A helical isoleucine, its greasy side chain set beside a histidine, marks this site on an HPr family phosphocarrier protein from Bacillales. The binder is an antibody Fv.

Target: MNKTYTIPFSEGLHARPASQFVQLVQDFDGHVQIDKEGKRINGKSVIHIMTLGAKKGDQLTIALTGEETAEAELFARLDDFFSA

Starting Fv: VH: DVQLQESGPSLVKPSQTLSLTCSVTGDSITSDAWSWIRKFPGNRLEYMGYVYDEEDTYYNPSLKSRISITRDTSKNQYYLDLNSVTTEDTATYYCANIDRGYWGQGTLVTVSA VL: DIVLTQSPATLSVTPGNSVSLSCRASQSVYGLLHWYQQKSHESPRLLIKYASTRLSGIPSRFRGRGRGTRFRLSINSVETEDFGMYFCQQLGSVNLTFGGGTKLEIK

Predicted complex (target, then binder):
Amino acid sequence: MNKTYTIPFSEGLHARPASQFVQLVQDFDGHVQIDKEGKRINGKSVIHIMTLGAKKGDQLTIALTGEETAEAELFARLDDFFSA
Amino acid sequence: DVQLQESGPSLVKPSQTLSLTCSVTGDSITSDAWSWIRKFPGNRLEYMGYVYDEEDTYYNPSLKSRISITRDTSKNQYYLDLNSVTTEDTATYYCANIDRGYWGQGTLVTVSA
Amino acid sequence: DIVLTQSPATLSVTPGNSVSLSCRASQSVYGLLHWYQQKSHESPRLLIKYASTRLSGIPSRFRGRGRGTRFRLSINSVETEDFGMYFCQQLGSVNLTFGGGTKLEIK
């Protein structure tokens, strides 16, 4: 399952938002992929997130691969995270 | 049960290229960032860089163009090449997945004439 | 580069007592700091990720605290297996850096 989000943070997906994102997804039992303009990275890797260069207004497609109920629950939390 | 194992020469002469292999078992290397770290005499650790794929690498600026980190997914291995070594490159070299906390046992490489 | 300064360099303790190890960053790393233990002839062992999250299998006597530039690793009731080197590592920039370490030794 995947969903596309627009980054609302003035810092982009760096620093504090990057830390908060990784803490949201790190315990998900499955794969978390972030796609930005065709570049695909491991969403559990804060190293990789920091090099992604994502800024406010950029669109990210997040793909989750795991148990269906766990995917839905994490997307609900991600919806809240990106609505900030 | 992910395991990382460094292999390569323990002695390299100055001006040569230091080449190391990290063999990964228990997981595929294709979906994650894989790093090299070295520990100098005196317990100073230095992050050297990572490889994700051929177009997504990071190298520590202190190593500039001397370093290359590559991978071979068919062998589930990734590699360190450090060119033009000096005695200051003598260290224990670790391969690691920093985000997951997996480290190899380390291999001591001595650079000496 | 973000410099991590660990103090003290050496900490001598009698088993059963509690200790606190310090790591100070030259600029904010937010919550992006890891703590490692390294015993003689072993590879580093990740204890605490992201300042305060203990990895599975790590005893509850290890606790991490801090944010921004000041971080601490506490070990309550130190056991003989806890002696060794402790390193902090920041992930607040892509150029990852480590502290110089604190040696925890028996008094």

Numbering runs sequentially along each chain and follows no antibody scheme. All structures and outcomes come from a prediction model, and real binding may differ.

At the start, that isoleucine, target Ile47, meets heavy Tyr50, heavy Ile98 and light Leu96. Heavy CDR-H2 also reaches target Lys39 and His48, while light CDR-L1 and CDR-L2 lie along the target helix running from Arg16 to Gln26. Each variant is built on and compared with the template, the best design so far.

## Heavy S31D

What heavy S31D produces is essentially unaltered predicted binding. In CDR-H1, serine and aspartate alike only graze target Asn42, so the added charge seems to have no partner. The template stays.

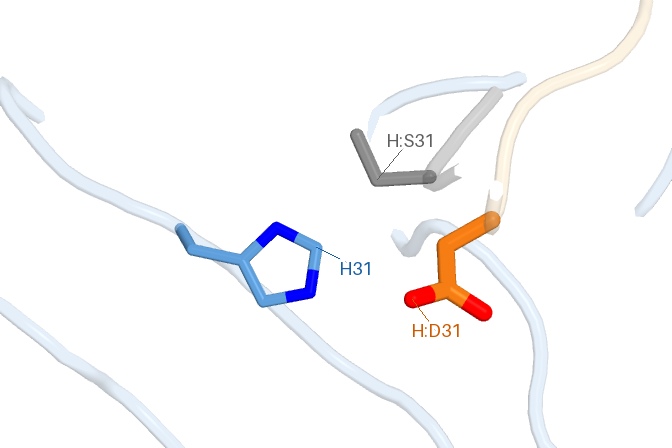
Heavy S31D near target His31, with the old side chain gray, the new one orange and target residues blue. These views use one predicted model apiece and draw its polar contacts as dashes; the description keeps to bonds found in a majority of the models.

## Heavy Y50I+Y52F

Benchmarked against the template, heavy Y50I+Y52F ranks about equally for predicted binding. In CDR-H2, Ile50 keeps the tyrosine's contact with target Ile47 but loses its packing and hydrogen bond at Thr51. Phe52 retains target His48 and exchanges Ile41 for Ile47 and Thr51, perhaps compensating. Neither mutation is kept.

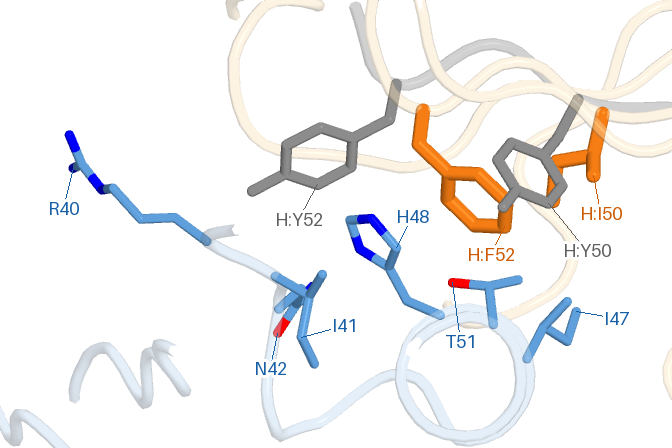
Heavy Y50I+Y52F with target Ile41, Ile47, His48 and Thr51.

## Light Y30I

With light Y30I, predicted engagement of the target wanes. The CDR-L1 tyrosine lies against target Ala15 and Arg16, whereas isoleucine meets Arg16 and Ser19. A broad ring probably covers this end of the helix, including the long arginine side chain, better than a short branched group. Tyr30 stays.

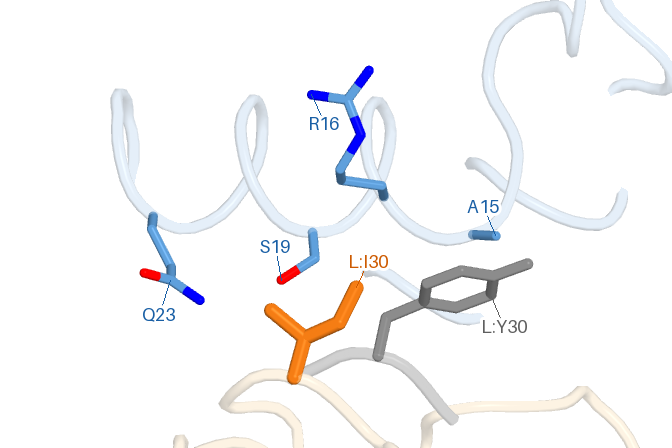
Light Y30I with target Ala15, Arg16, Ser19 and Gln23.

## Light T53I

Light T53I produces tighter predicted binding. In CDR-L2, threonine hardly reaches target Gln26, but the larger, nonpolar isoleucine rests against it. Hydrogen bonds also appear from the light Gly31 backbone to target Ser19 and from light Tyr50 to the target Val46 backbone, suggesting that the light chain seats more closely. This becomes the template.

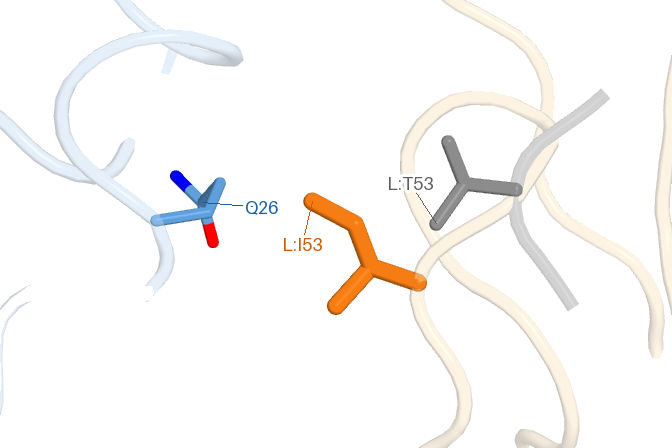
Light T53I with target Gln26.

## Heavy Y52L + light G92A

Against the template, heavy Y52L + light G92A ranks higher for predicted binding. Heavy Leu52 gives up the tyrosine's contacts with target Lys39, Ile41 and His48 and settles against Thr51. In CDR-L3, light Ala92 brushes target Met50, where glycine made no lasting contact. These contacts do not clearly explain the gain, and neither mutation is tested alone. Both are carried forward.

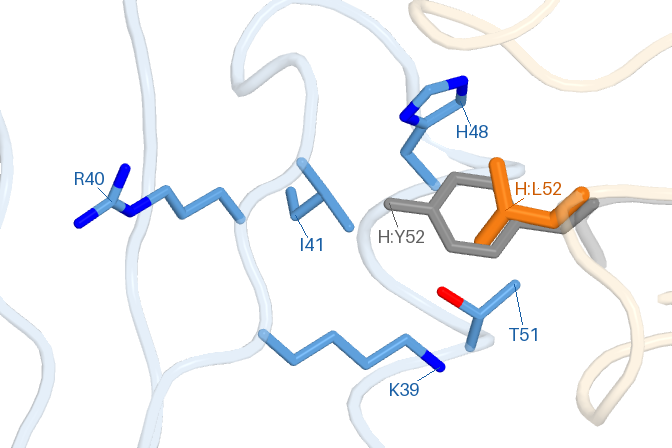
Heavy Y52L with target Lys39, Ile41, His48 and Thr51.

## Heavy T57I

Modelled engagement persists about unchanged with heavy T57I. Neither threonine nor isoleucine at this CDR-H2 position holds a contact with the target, so the extra hydrophobic surface apparently goes unused. The mutation is dropped.

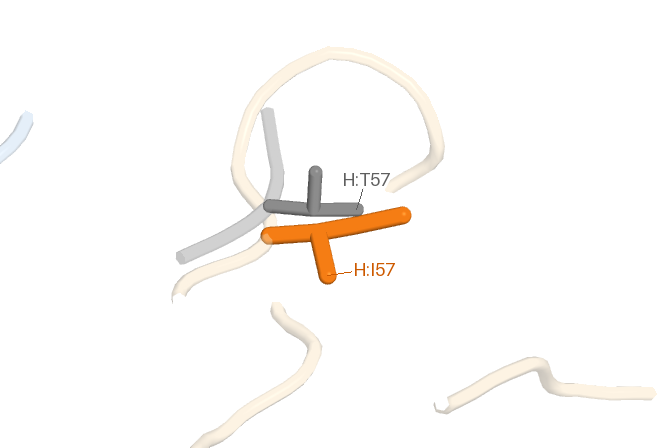
Heavy T57I, with no target residue close enough to show.

## Light I53F

What light I53F produces is tighter predicted binding. Isoleucine reaches only target Gln26, while phenylalanine spreads across Gln23, Gln26 and Asp27. These residues are polar, but their methylene groups and flat amides can plausibly support a ring. Light Tyr30 gains target Ser19 and the light Tyr50 backbone hydrogen-bonds to Gln23, although heavy Asp99 loses touch with Ile47. Phe53 joins the template.

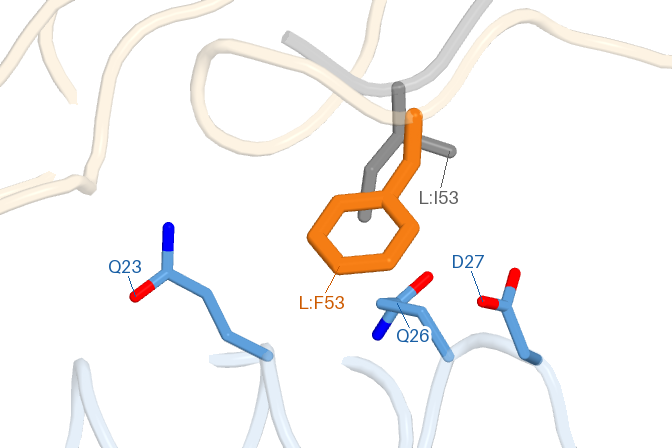
Light I53F with target Gln23, Gln26 and Asp27.

## Light F53T

Set against the template, light F53T ranks far lower for predicted binding. The original threonine only skims target Gln26 and Asp27 and misses Gln23, and the light Tyr50 backbone loses its bond to Gln23. Side-chain reach appears to matter more here than matching a polar surface with a polar residue. Phe53 stays.

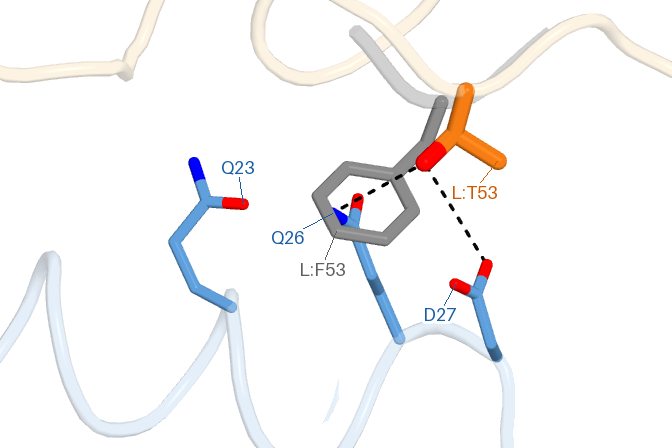
Light F53T with target Gln23, Gln26 and Asp27.

## Light G31N

Predicted engagement weakens with light G31N. The CDR-L1 glycine hydrogen-bonds to target Ser19 through its own backbone. Asparagine lies against Ser19 and bonds to that residue's backbone and to Gln23, but the link from light Tyr50 to Gln23 disappears. The new side chain may compete for Gln23 or crowd a close fit, so added hydrogen bonds need not help. Gly31 stays.

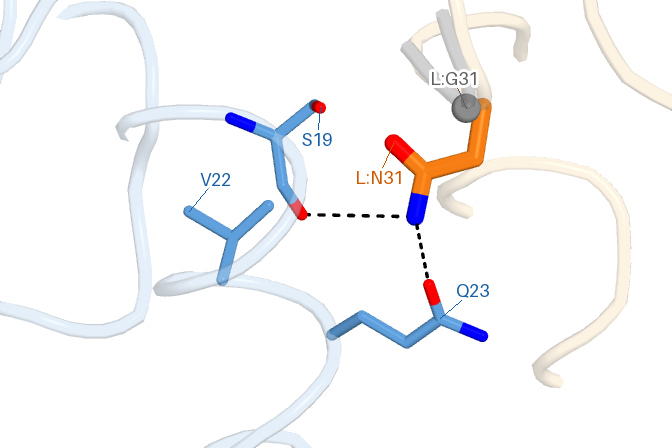
Light G31N with target Ser19, Val22 and Gln23.

## Light Y50R

Light Y50R produces much weaker predicted binding. This CDR-L2 tyrosine bridges two parts of the target: it lies against Val22, Gln26 and Val46, bonds to Gln23 through its backbone, and hydrogen-bonds to the backbones of Lys44 and Val46. Arginine keeps Val22 and Gln26 and bonds to the latter, but loses the rest. Among other shifts, heavy Asp32 loses its bond to target His48. A flexible, charged chain seems a poor substitute for a rigid ring tipped with a hydroxyl. Tyr50 stays.

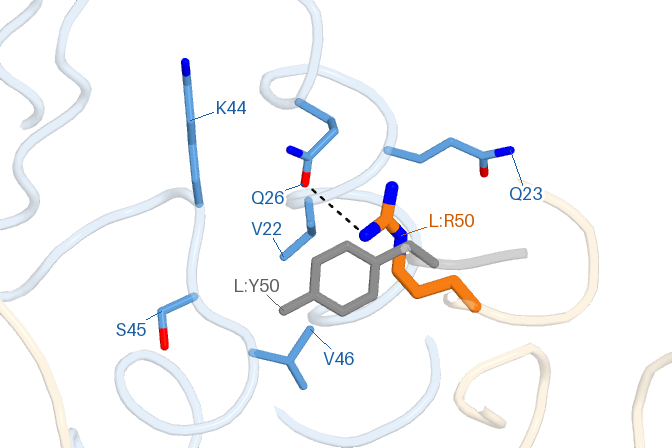
Light Y50R with target Val22, Gln23, Gln26, Lys44 and Val46.

## Heavy S31D on the current template

Heavy S31D ranks about level with this template for predicted binding. The position now grazes target His48, whether it holds serine or aspartate, and still appears peripheral. Serine is retained.

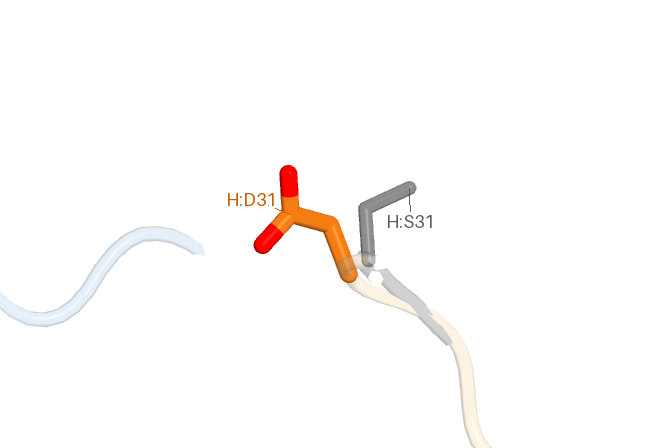
Heavy S31D, with no target residue near enough to draw.

## Heavy D56S + light S93K

Computed engagement holds roughly steady with heavy D56S + light S93K. In CDR-H2, heavy Ser56 replaces the aspartate's salt bridge to target Lys39 with a hydrogen bond and loses contact with Thr51. In CDR-L3, light Lys93 loses the serine's faint touch on target Met50. The salt bridge looks dispensable, though the mutations could offset each other. Neither is kept.

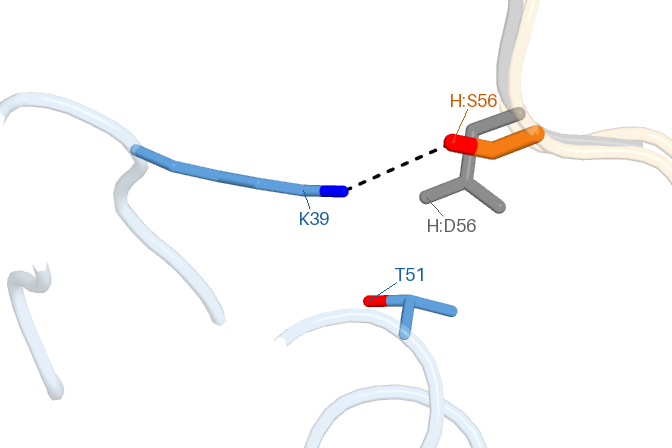
Heavy D56S with target Lys39 and Thr51.

## Light L96F

What light L96F produces is little change in predicted binding. The CDR-L3 leucine by now only brushes target Ile47, whereas phenylalanine presses against Ile47 and Met50. However, light Val94 loses target Met50, and the hydrogen bond to target His48 passes from heavy Asp32 to the heavy Ser31 backbone. Contacts seem mostly to be redistributed, and Leu96 stays.

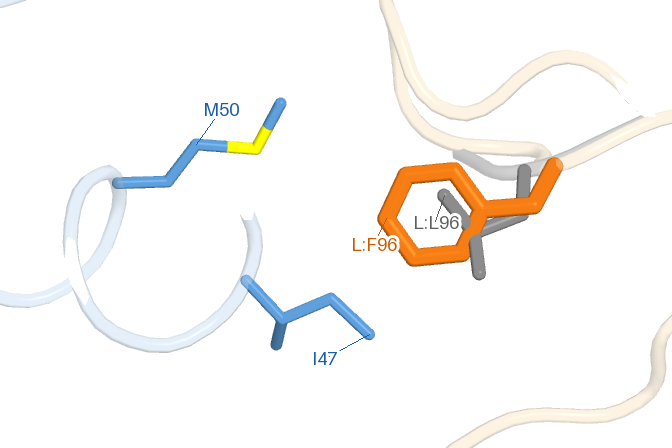
Light L96F with target Ile47 and Met50.

## Heavy D56N

Compared with the template, heavy D56N ranks about equally for predicted binding. The neutral amide keeps contact with target Thr51 but forms no salt bridge to Lys39. With the charge removed on its own, the ion pair appears to contribute little, perhaps because water competes for both partners. The template keeps Asp56.

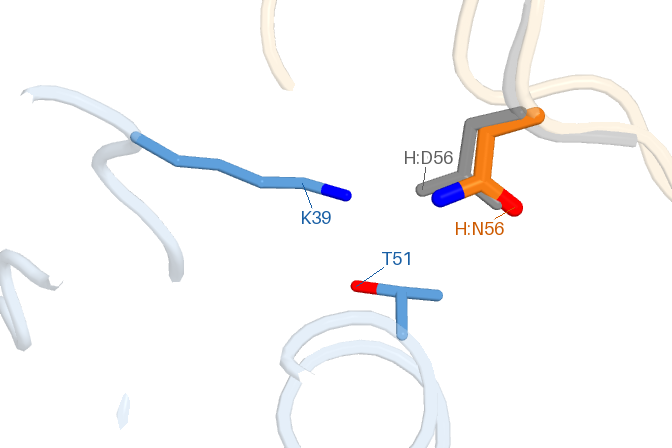
Heavy D56N with target Lys39 and Thr51.

## Light Y50L

Predicted engagement falls sharply with light Y50L. Leucine meets target Gln23 and Gln26 but loses Val22, Val46 and the tyrosine's hydrogen bonds. Contacts shift elsewhere too, with light Leu91 leaving target Ile47 and heavy Asp32 moving from His48 to Asn42. Like arginine, leucine fails to span the gap to target Lys44 and Val46, so hydrophobicity alone seems insufficient. Tyr50 stays.

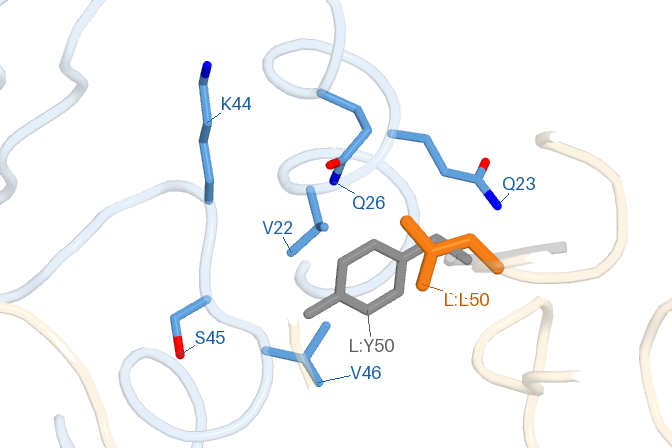
Light Y50L with target Val22, Gln23, Gln26, Lys44 and Val46.

## Light S93G

Light S93G produces tighter predicted binding. The serine's slight contact with target Met50 vanishes, as does that of neighboring light Val94, so the contacts do not explain the gain. Glycine may let CDR-L3 adopt a more comfortable backbone shape. This becomes the template.

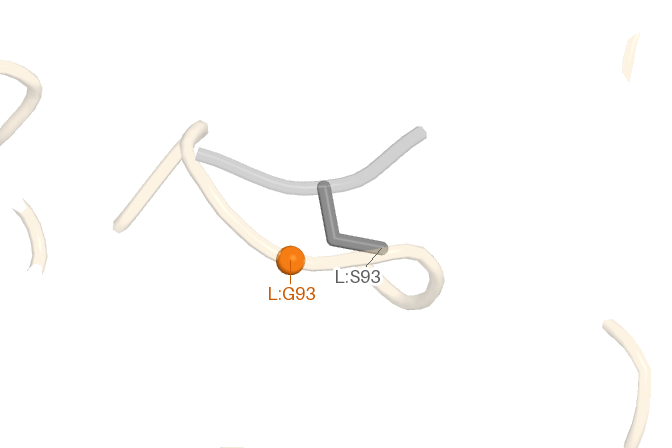
Light S93G, with no target residue in drawing range.

## Light F53T on the current template

Benchmarked against this template, light F53T again ranks far lower for predicted binding. The ring's coverage of target Gln23, Gln26 and Asp27 shrinks to glancing contact with the last two. Framework residue light Lys49 gains a hydrogen bond to target Gln26, which apparently cannot make up the loss. Phe53 stays.

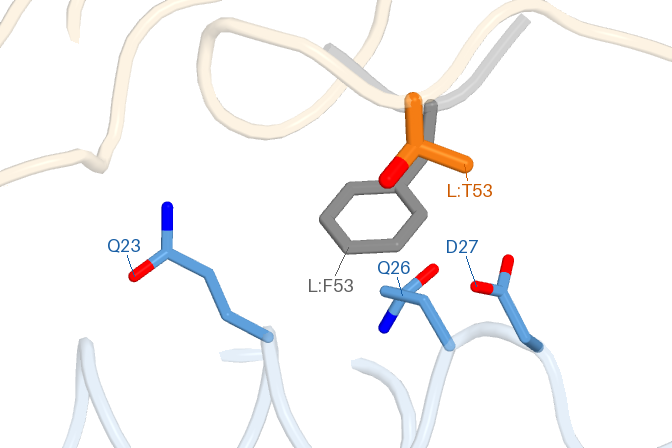
Light F53T beside target Gln23, Gln26 and Asp27.

## The resulting design

The best design carries heavy Y52L and light T53F+G92A+S93G. Its predicted binding is far better than the starting Fv's, and its interface is modelled with confidence.

Final Fv: VH: DVQLQESGPSLVKPSQTLSLTCSVTGDSITSDAWSWIRKFPGNRLEYMGYVLDEEDTYYNPSLKSRISITRDTSKNQYYLDLNSVTTEDTATYYCANIDRGYWGQGTLVTVSA VL: DIVLTQSPATLSVTPGNSVSLSCRASQSVYGLLHWYQQKSHESPRLLIKYASFRLSGIPSRFRGRGRGTRFRLSINSVETEDFGMYFCQQLAGVNLTFGGGTKLEIK

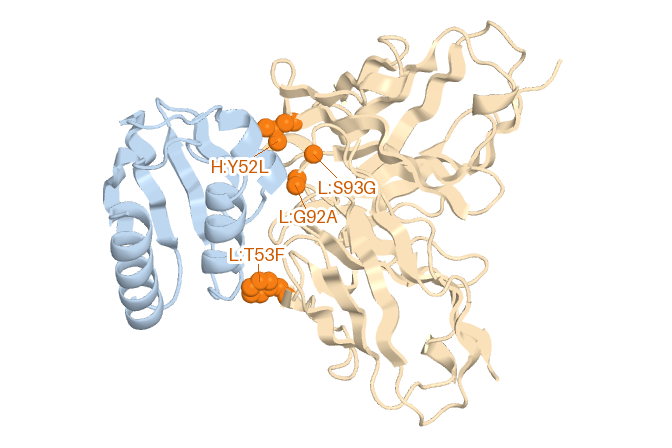
The whole final complex, with the target pale blue, the binder pale orange and side chains that differ from the start as orange spheres.

The predictions favor aromatic side chains on the light chain, along the target helix: Tyr30 over target Ala15, Arg16 and Ser19, Phe53 over Gln23, Gln26 and Asp27, and Tyr50 reaching from Val22 and Gln26 to the backbones of Lys44 and Val46. They also favor glycine at light 31, close against target Ser19, and at light 93, for less clear reasons. Heavy Leu52 and light Ala92 are supported only as a pair.

Target Val46 and Ile47 stay covered by the nonpolar side chains of light Leu32, light Leu91, heavy Tyr50 and heavy Ile98, while heavy Asp32 and Asp99 hydrogen-bond to target His48 and Ser45. These residues are not tested individually. The charge on heavy Asp56 appears optional, and the mutations tried at heavy 31, heavy 57 and light 96 make little predicted difference.

The predictions argue most strongly against replacing light Tyr50 with arginine or leucine and against shrinking light Phe53 to threonine. They also disfavor isoleucine at light 30 and asparagine at light 31, even though the latter offers new hydrogen bonds.